# Mutating a minibinder against a PTS EIIB type-4 domain-containing protein

The target is a PTS EIIB type-4 domain-containing protein from Thermoanaerobacteraceae.

Target sequence: MGIIFWRVDGRLIHGQIAIAWARLLNVDEIAVISDEVVNDEFQKNLLELAVPPGVKLTVCSVKKAKKLIEKEYFKGKRTMVVFKYIKEAVQLVKEGINIPSLNIGGVYYSEGKTQYNKALSLDENDIKDLKFLKEKGVELFYQVAPMNEKEPLTKYVSL

Starting binder sequence: EEEEEEEEFEELFEEMDAEDLMFEMIIDFADIVIRVARRLSKSGNPENREELILYLLQYVEEFLEDIREFLEERRRQ

Backbone model:
Amino acid sequence: MGIIFWRVDGRLIHGQIAIAWARLLNVDEIAVISDEVVNDEFQKNLLELAVPPGVKLTVCSVKKAKKLIEKEYFKGKRTMVVFKYIKEAVQLVKEGINIPSLNIGGVYYSEGKTQYNKALSLDENDIKDLKFLKEKGVELFYQVAPMNEKEPLTKYVSL
Amino acid sequence: EEEEEEEEFEELFEEMDAEDLMFEMIIDFADIVIRVARRLSKSGNPENREELILYLLQYVEEFLEDIREFLEERRRQ
């Protein structure tokens, strides 16, 4: 109960892979934690179209997510958290929130990034962020879809 | 406790029927296409319609790639 899965996915819940995770894990709620998304009305409307039936969608900033977690808002639910960027998970950990394990599920190519695998493209800031998370004891694993093998992120990236 | 959590996680994936998950992905895809189509039919704003059409096109492209990759992984096994 509570937050049972933490994922970084640049596609958020668009496409079917994040939804497949939510269904496999039998979640009651998906919490999208992203400062970019919370301030974009069109992105929020698209997320509401994409959420599967029977699953509650919460979209919030990192700061609000901290407040919700501290007030035990997610207690008694099965919640999957999705960040759009690695930096959002880092920001939450810097605020004192414990993330035991983080699925690096889809970090996609953009200018300036090096591609390590088809859904794993990272720049220097991403690598600094991942090193910070590892130092804080966060388990980091690469697994795009539930049917894929769970792999330690260090198989692809030196941390 | 950490070992027990990892074993439960692995057992869930081993017991998961990958074809059933793929069929759920297809059903969810169809549901979302219908939802977008219904939003399109009710939208009086041309800019909203154009953005929804572009979203639908991208959504279809990503779905096709997801299913193709799923099937290609299954054939390797």

However plausible they seem, all structures and binding effects here are computed predictions, not measurements.

## Step 1: Glu8 to Ala

What is the predicted impact of mutating the binder's Glu8 to Ala on binding strength?

Result: Predicted binding strength is essentially unaffected. Position 8, in the first helix, has no lasting contact with the target as either residue. Binder Phe13 loses touch with target Leu24 and Pro146, at no evident cost. The starting design remains the running best.

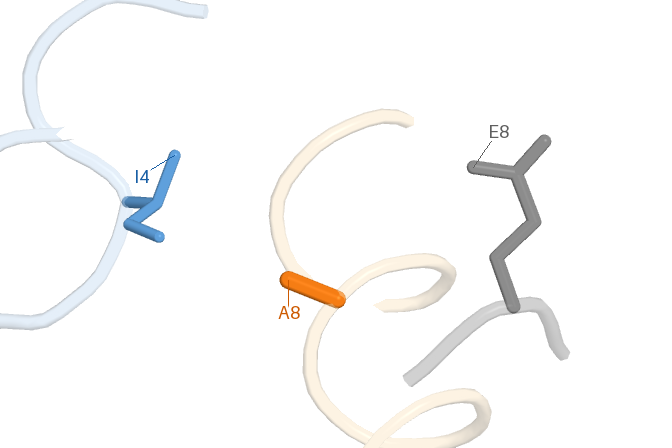
Glu8 to Ala near target Ile4, with the old binder overlaid on the new pose, the old side chain gray, the new one orange and the target blue. Here and below, any dashes link polar atoms that lie close in one sampled model; the text goes by what most predictions agree on, which may be fewer bonds.

## Step 2: Glu10 to Leu

Is the Glu10 to Leu variant expected to bind less or more avidly than the running best?

Result: About equally avidly, by prediction. Neither side chain at this first-helix position engages the target, so the added hydrophobic surface presumably has nothing to bury against. The mutation is dropped.

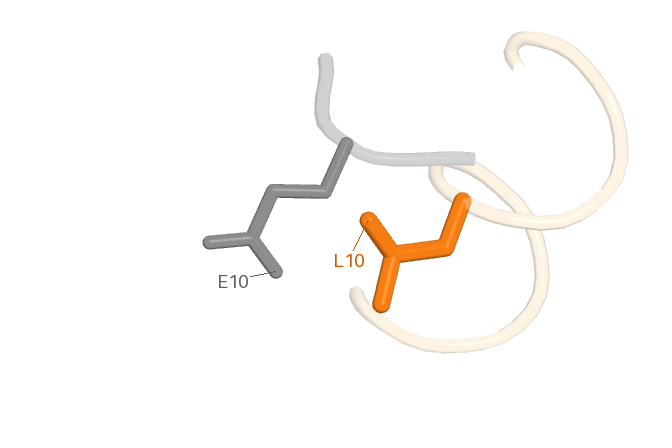
Glu10 to Leu, with no target residue near enough to draw.

## Step 3: Ile32 to Val

Relative to the running best, is the Ile32 to Val variant modelled as a tighter or a looser binder?

Result: Tighter, as modelled. In the second helix, valine keeps isoleucine's contact with target Ala50 while being a carbon smaller. Binder Ala18 now meets target Met147, and binder Asp66 meets target Gln16, while some contacts with target Leu24 and Pro146 fade. The smaller residue may let the binder settle differently. Val32 is carried forward.

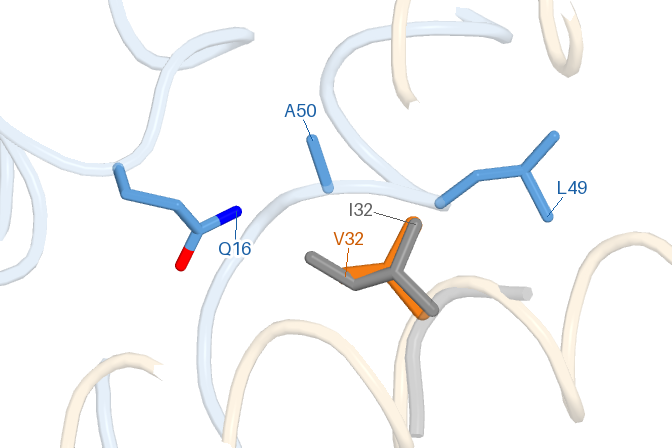
Ile32 to Val, with target Gln16, Leu49 and Ala50.

## Step 4: Tyr55 to Leu

Is Tyr55 to Leu predicted to be favourable or unfavourable for binding?

Result: Strongly unfavourable, in the prediction. Tyr55, in the binder's third helix, hydrogen-bonds to target His14 and lies against both it and Leu46. Leucine instead touches target Phe42, Asn45 and Leu46. The binder shifts, and its second helix loses contact with target Ile19, Ala20 and Ala50, suggesting that tyrosine's link to the histidine helps position it. Tyr55 stays.

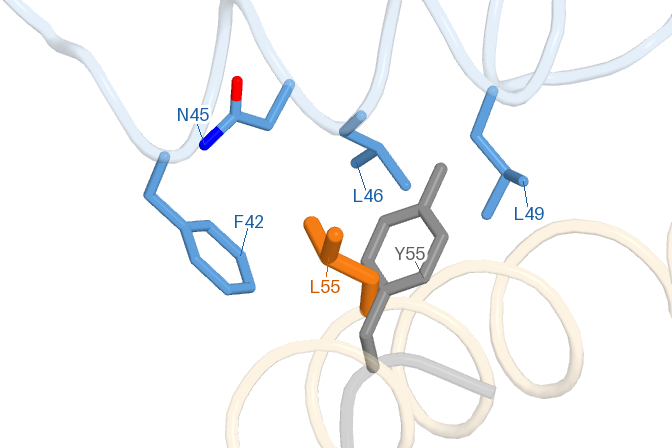
Tyr55 to Leu, with the old binder overlaid on the new pose, beside target Phe42, Asn45, Leu46 and Leu49.

## Step 5: Asp66 to Ile

True or false: relative to the running best, Asp66 to Ile is expected to favour binding?

Result: False; it is expected to disfavour binding greatly. From the third helix, Asp66 forms a salt bridge with target Arg11 and a hydrogen bond to the backbone of target Gln16. Isoleucine still touches target Gln16 and Ile17 but can make neither polar interaction, which probably explains the loss. The hydrogen bonds from binder Tyr55 and Tyr59 also disappear. Asp66 stays.

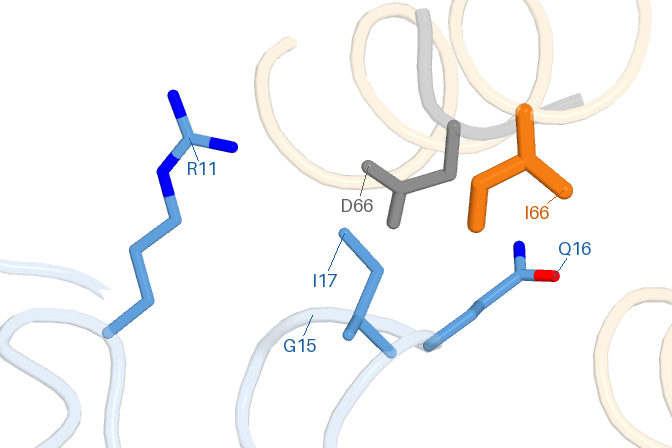
Asp66 to Ile, with target Arg11, Gly15, Gln16 and Ile17.

## Step 6: Glu24 to Gln

How does Glu24 to Gln affect computed binding strength?

Result: Computed binding strength increases. Despite their opposite charges, Glu24 in the binder's second helix only grazes target Arg23. Neutral glutamine rests against that arginine, so closer contact may matter more than charge here. Gln24 joins the running best.

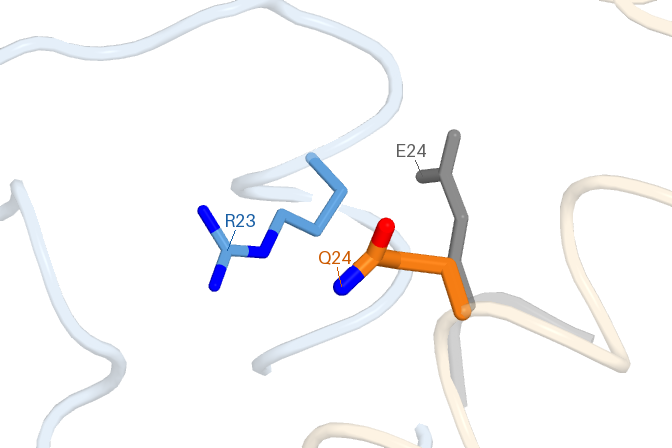
Glu24 to Gln, with target Arg23.

## Step 7: Met25 to Arg

Would you expect the Met25 to Arg variant to bind less or more avidly than the running best?

Result: Far less avidly, by prediction. Met25, in the second helix, nestles against target Gln16 and Ala20. With arginine, the binder cannot be placed reliably, so its new contacts are unknown. A long, charged side chain plausibly fits this spot poorly. Met25 is retained.

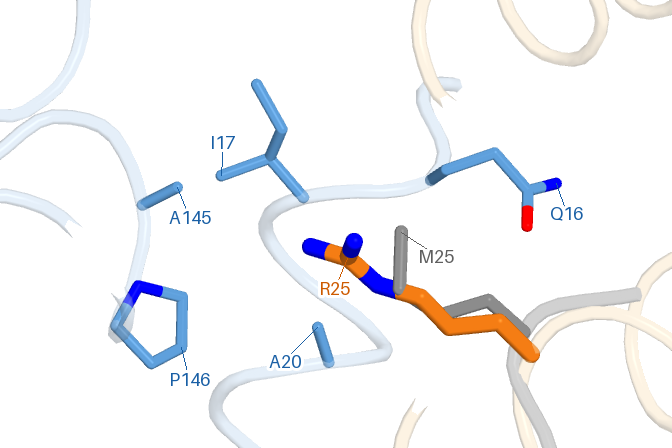
Met25 to Arg, with target Gln16, Ile17, Ala20, Ala145 and Pro146.

## Step 8: Tyr55 to Met

Is the Tyr55 to Met variant predicted to be a tighter or a looser binder than the running best?

Result: Much looser, as predicted. Methionine touches target Phe42, Asn45 and Leu46, giving up tyrosine's hydrogen bond to target His14. Binder Glu62 picks up hydrogen bonds to that histidine and the target's Gly15 backbone, apparently without compensating, and binder Val32 leaves target Ala50. The mutation is discarded.

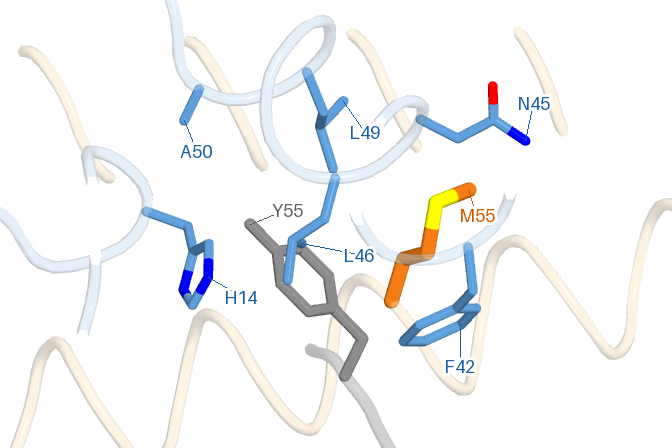
Tyr55 to Met, with target His14, Phe42, Asn45 and Leu46 among the residues shown.

## Step 9: Asp66 to Ile

With Gln24 now in the binder, is Asp66 to Ile favourable or unfavourable for modelled binding?

Result: Strongly unfavourable in the model. The salt bridge to target Arg11 and the hydrogen bond to the target's Gln16 backbone vanish, leaving isoleucine against target Ile17 alone. Binder Tyr55 and Tyr59 again lose their hydrogen bonds, suggesting that aspartate supports a wider polar network. Asp66 is kept.

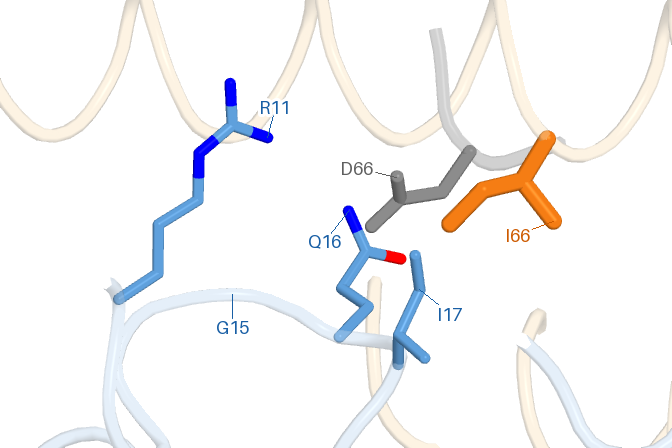
Asp66 to Ile, beside target Arg11, Gly15, Gln16 and Ile17.

## Step 10: Asp28 to Gln

True or false: Asp28 to Gln is predicted to favour binding over the running best?

Result: False; predicted binding is about the same. This second-helix position keeps its contact with target Ile19. It trades a salt bridge with target Arg23 for contact with target Pro52 and a hydrogen bond to the target's Ala50 backbone. The exchange seems to balance, and Asp28 remains.

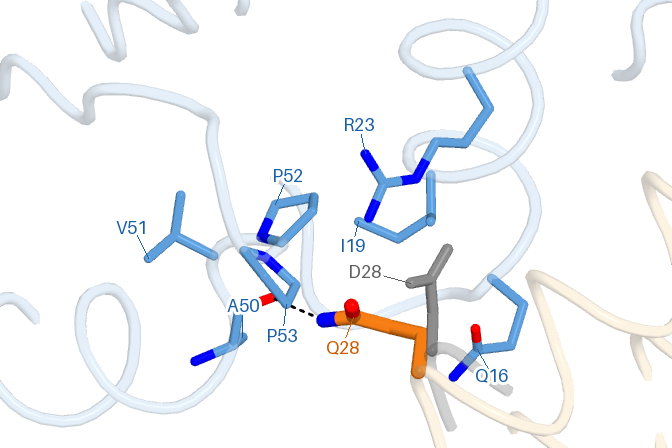
Asp28 to Gln, with target residues including Ile19, Arg23, Ala50 and Pro52.

## Step 11: Glu5 to Leu

What does Glu5 to Leu do to predicted binding strength?

Result: Predicted binding strength increases. Glu5 has no stable partner on the target, whereas leucine finds a hydrophobic one in Ile4. This appears to draw in the first helix: binder Glu8 forms a salt bridge with target Arg78, and binder Leu12 and Phe13 meet target Leu25 and Trp21, respectively. Leu5 is carried forward.

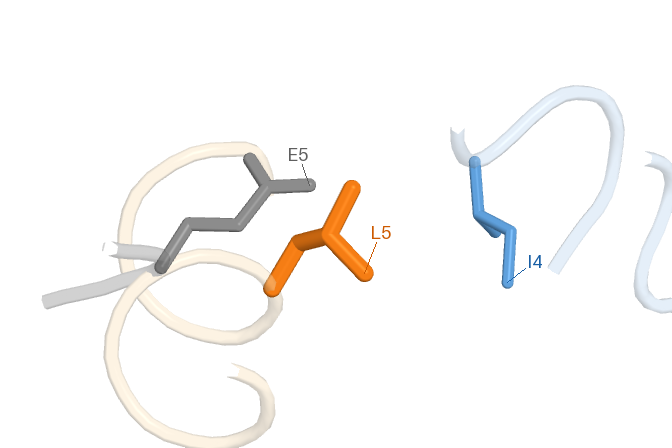
Glu5 to Leu beside target Ile4, with the old binder overlaid on the new pose.

## Step 12: Glu62 to Asp

Is the Glu62 to Asp variant computed to bind less or more avidly than the running best?

Result: More avidly, as computed. Either acid at this third-helix position forms a salt bridge with target Arg11, though aspartate no longer lies against the arginine. The contacts do not explain the gain; perhaps the shorter side chain holds the bridge with less loss of flexibility. Asp62 enters the running best.

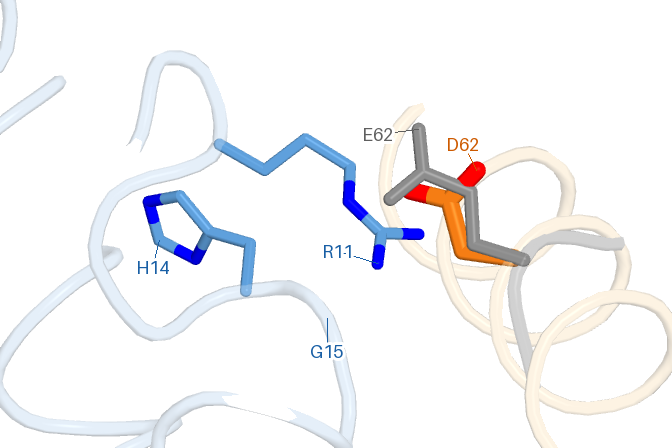
Glu62 to Asp, with target Arg11, His14 and Gly15.

## Step 13: Tyr59 to Glu

Compared with the running best, is the Tyr59 to Glu variant expected to be tighter or looser?

Result: Looser, by prediction. Tyr59, in the third helix, leans on target His14 and hydrogen-bonds to target Gln16. Glutamate keeps the histidine contact but bonds to the target's Gly15 backbone instead. Binder Phe63 and Asp66 also stop resting against Gln16, so poorer enclosure of that target residue is a likely cause. Tyr59 stays.

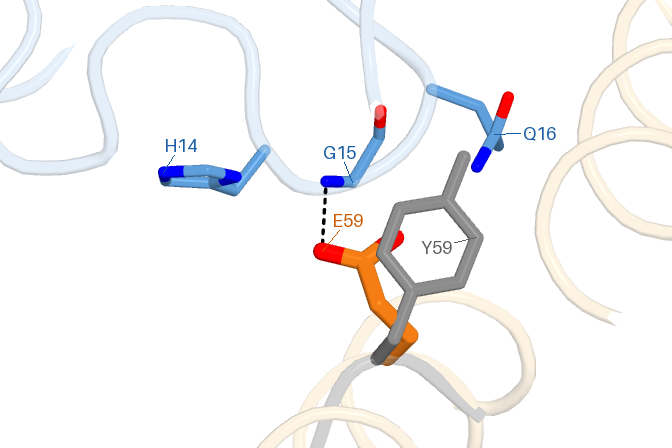
Tyr59 to Glu, with target His14, Gly15 and Gln16.

## Step 14: Glu69 to Ala

Is Glu69 to Ala favourable or unfavourable for predicted binding?

Result: Neither; it looks neutral in the model. Alanine removes this third-helix residue's salt bridge with target Lys118, while binder Leu52 gains contact with target Phe42. Either the bridge contributes little or the new contact offsets it. The running best keeps Glu69.

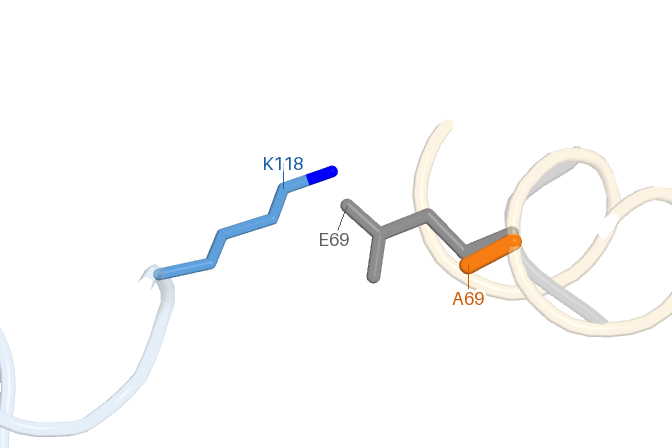
Glu69 to Ala, with target Lys118.

## Step 15: Phe13 to Leu

True or false: relative to the running best, Phe13 to Leu would favour modelled binding?

Result: False; modelled binding is essentially unaffected. From the first helix, leucine reaches target Trp21, Leu24 and Pro146 just as phenylalanine does, so the aromatic ring seems dispensable. Nearby, binder Phe9 swaps target Ile4 for Trp21. The mutation is not kept.

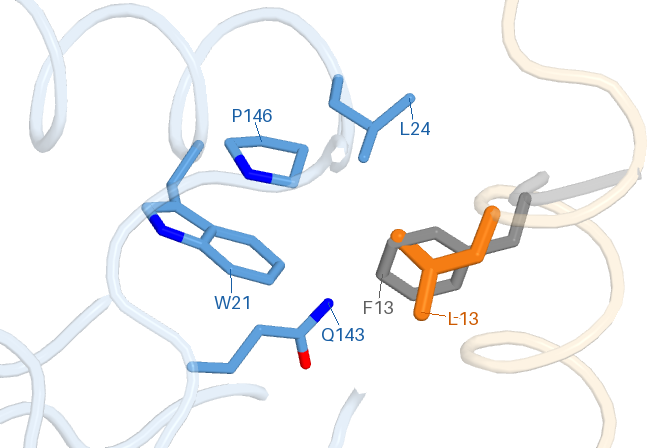
Phe13 to Leu, with target Trp21, Leu24, Gln143 and Pro146.

## Step 16: Met25 to Gln

What impact is Met25 to Gln expected to have on binding strength?

Result: Expected binding strength decreases. Glutamine preserves the contacts with target Gln16 and Ala20 and adds a hydrogen bond to the Gln16 backbone. That bond may not repay the cost of stripping water from an amide. Together with the arginine result, this suggests a preference for a nonpolar residue. Met25 remains.

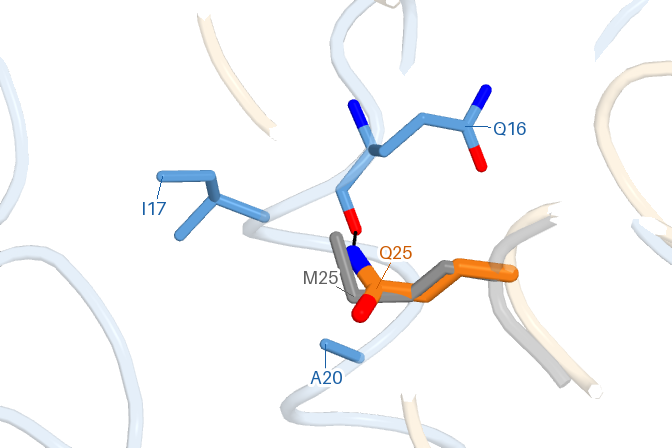
Met25 to Gln, with target Gln16, Ile17 and Ala20.

## Step 17: Tyr55 to Met

With Leu5 and Asp62 now in the binder, is the Tyr55 to Met variant predicted to bind less or more avidly than the running best?

Result: Far less avidly, in the prediction. Methionine contacts target Phe42 and Leu46 but not His14, and binder Asp28 and Val32 part from target Ile19 and Ala50. Hydrophobic contact alone again seems unable to replace tyrosine's ring and hydroxyl. Tyr55 is retained.

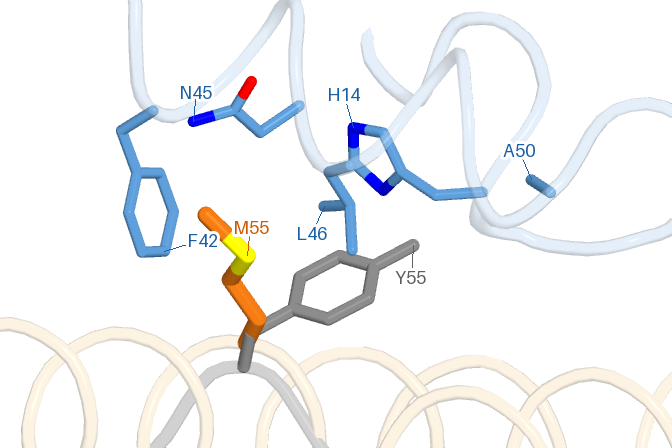
Tyr55 to Met, with target His14, Phe42, Asn45, Leu46 and Ala50.

## The resulting design and what the target wants

The best design carries Glu5 to Leu, Glu24 to Gln, Ile32 to Val and Glu62 to Asp. It is predicted to bind far better than the start, with a confidently modelled interface.

Final binder sequence: EEEELEEEFEELFEEMDAEDLMFQMIIDFADVVIRVARRLSKSGNPENREELILYLLQYVEDFLEDIREFLEERRRQ

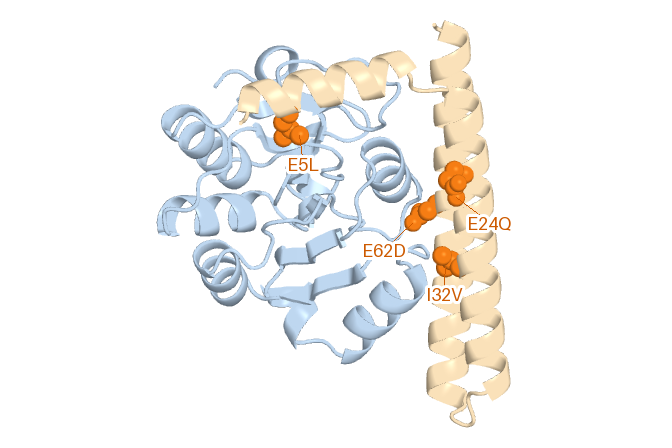
The final complex, with the target pale blue, the binder pale orange and the side chains that differ from the start as orange spheres.

The predictions favour a third helix that engages target Arg11, His14 and Gln16 through tyrosines at binder positions 55 and 59 and aspartates at 62 and 66. On the second helix, they favour nonpolar Met25 against target Gln16 and Ala20, compact Val32 against target Ala50, and neutral Gln24 beside target Arg23. On the first, leucine helps at position 5, where it reaches target Ile4, but not at position 10, where it reaches nothing.

The binder tolerates Leu13, Gln28 and Ala69, so not every aromatic ring or salt bridge appears essential. The predictions argue most strongly against leucine or methionine at 55, isoleucine at 66 and arginine at 25, and also against glutamine at 25 and glutamate at 59, even though each of those makes a new hydrogen bond.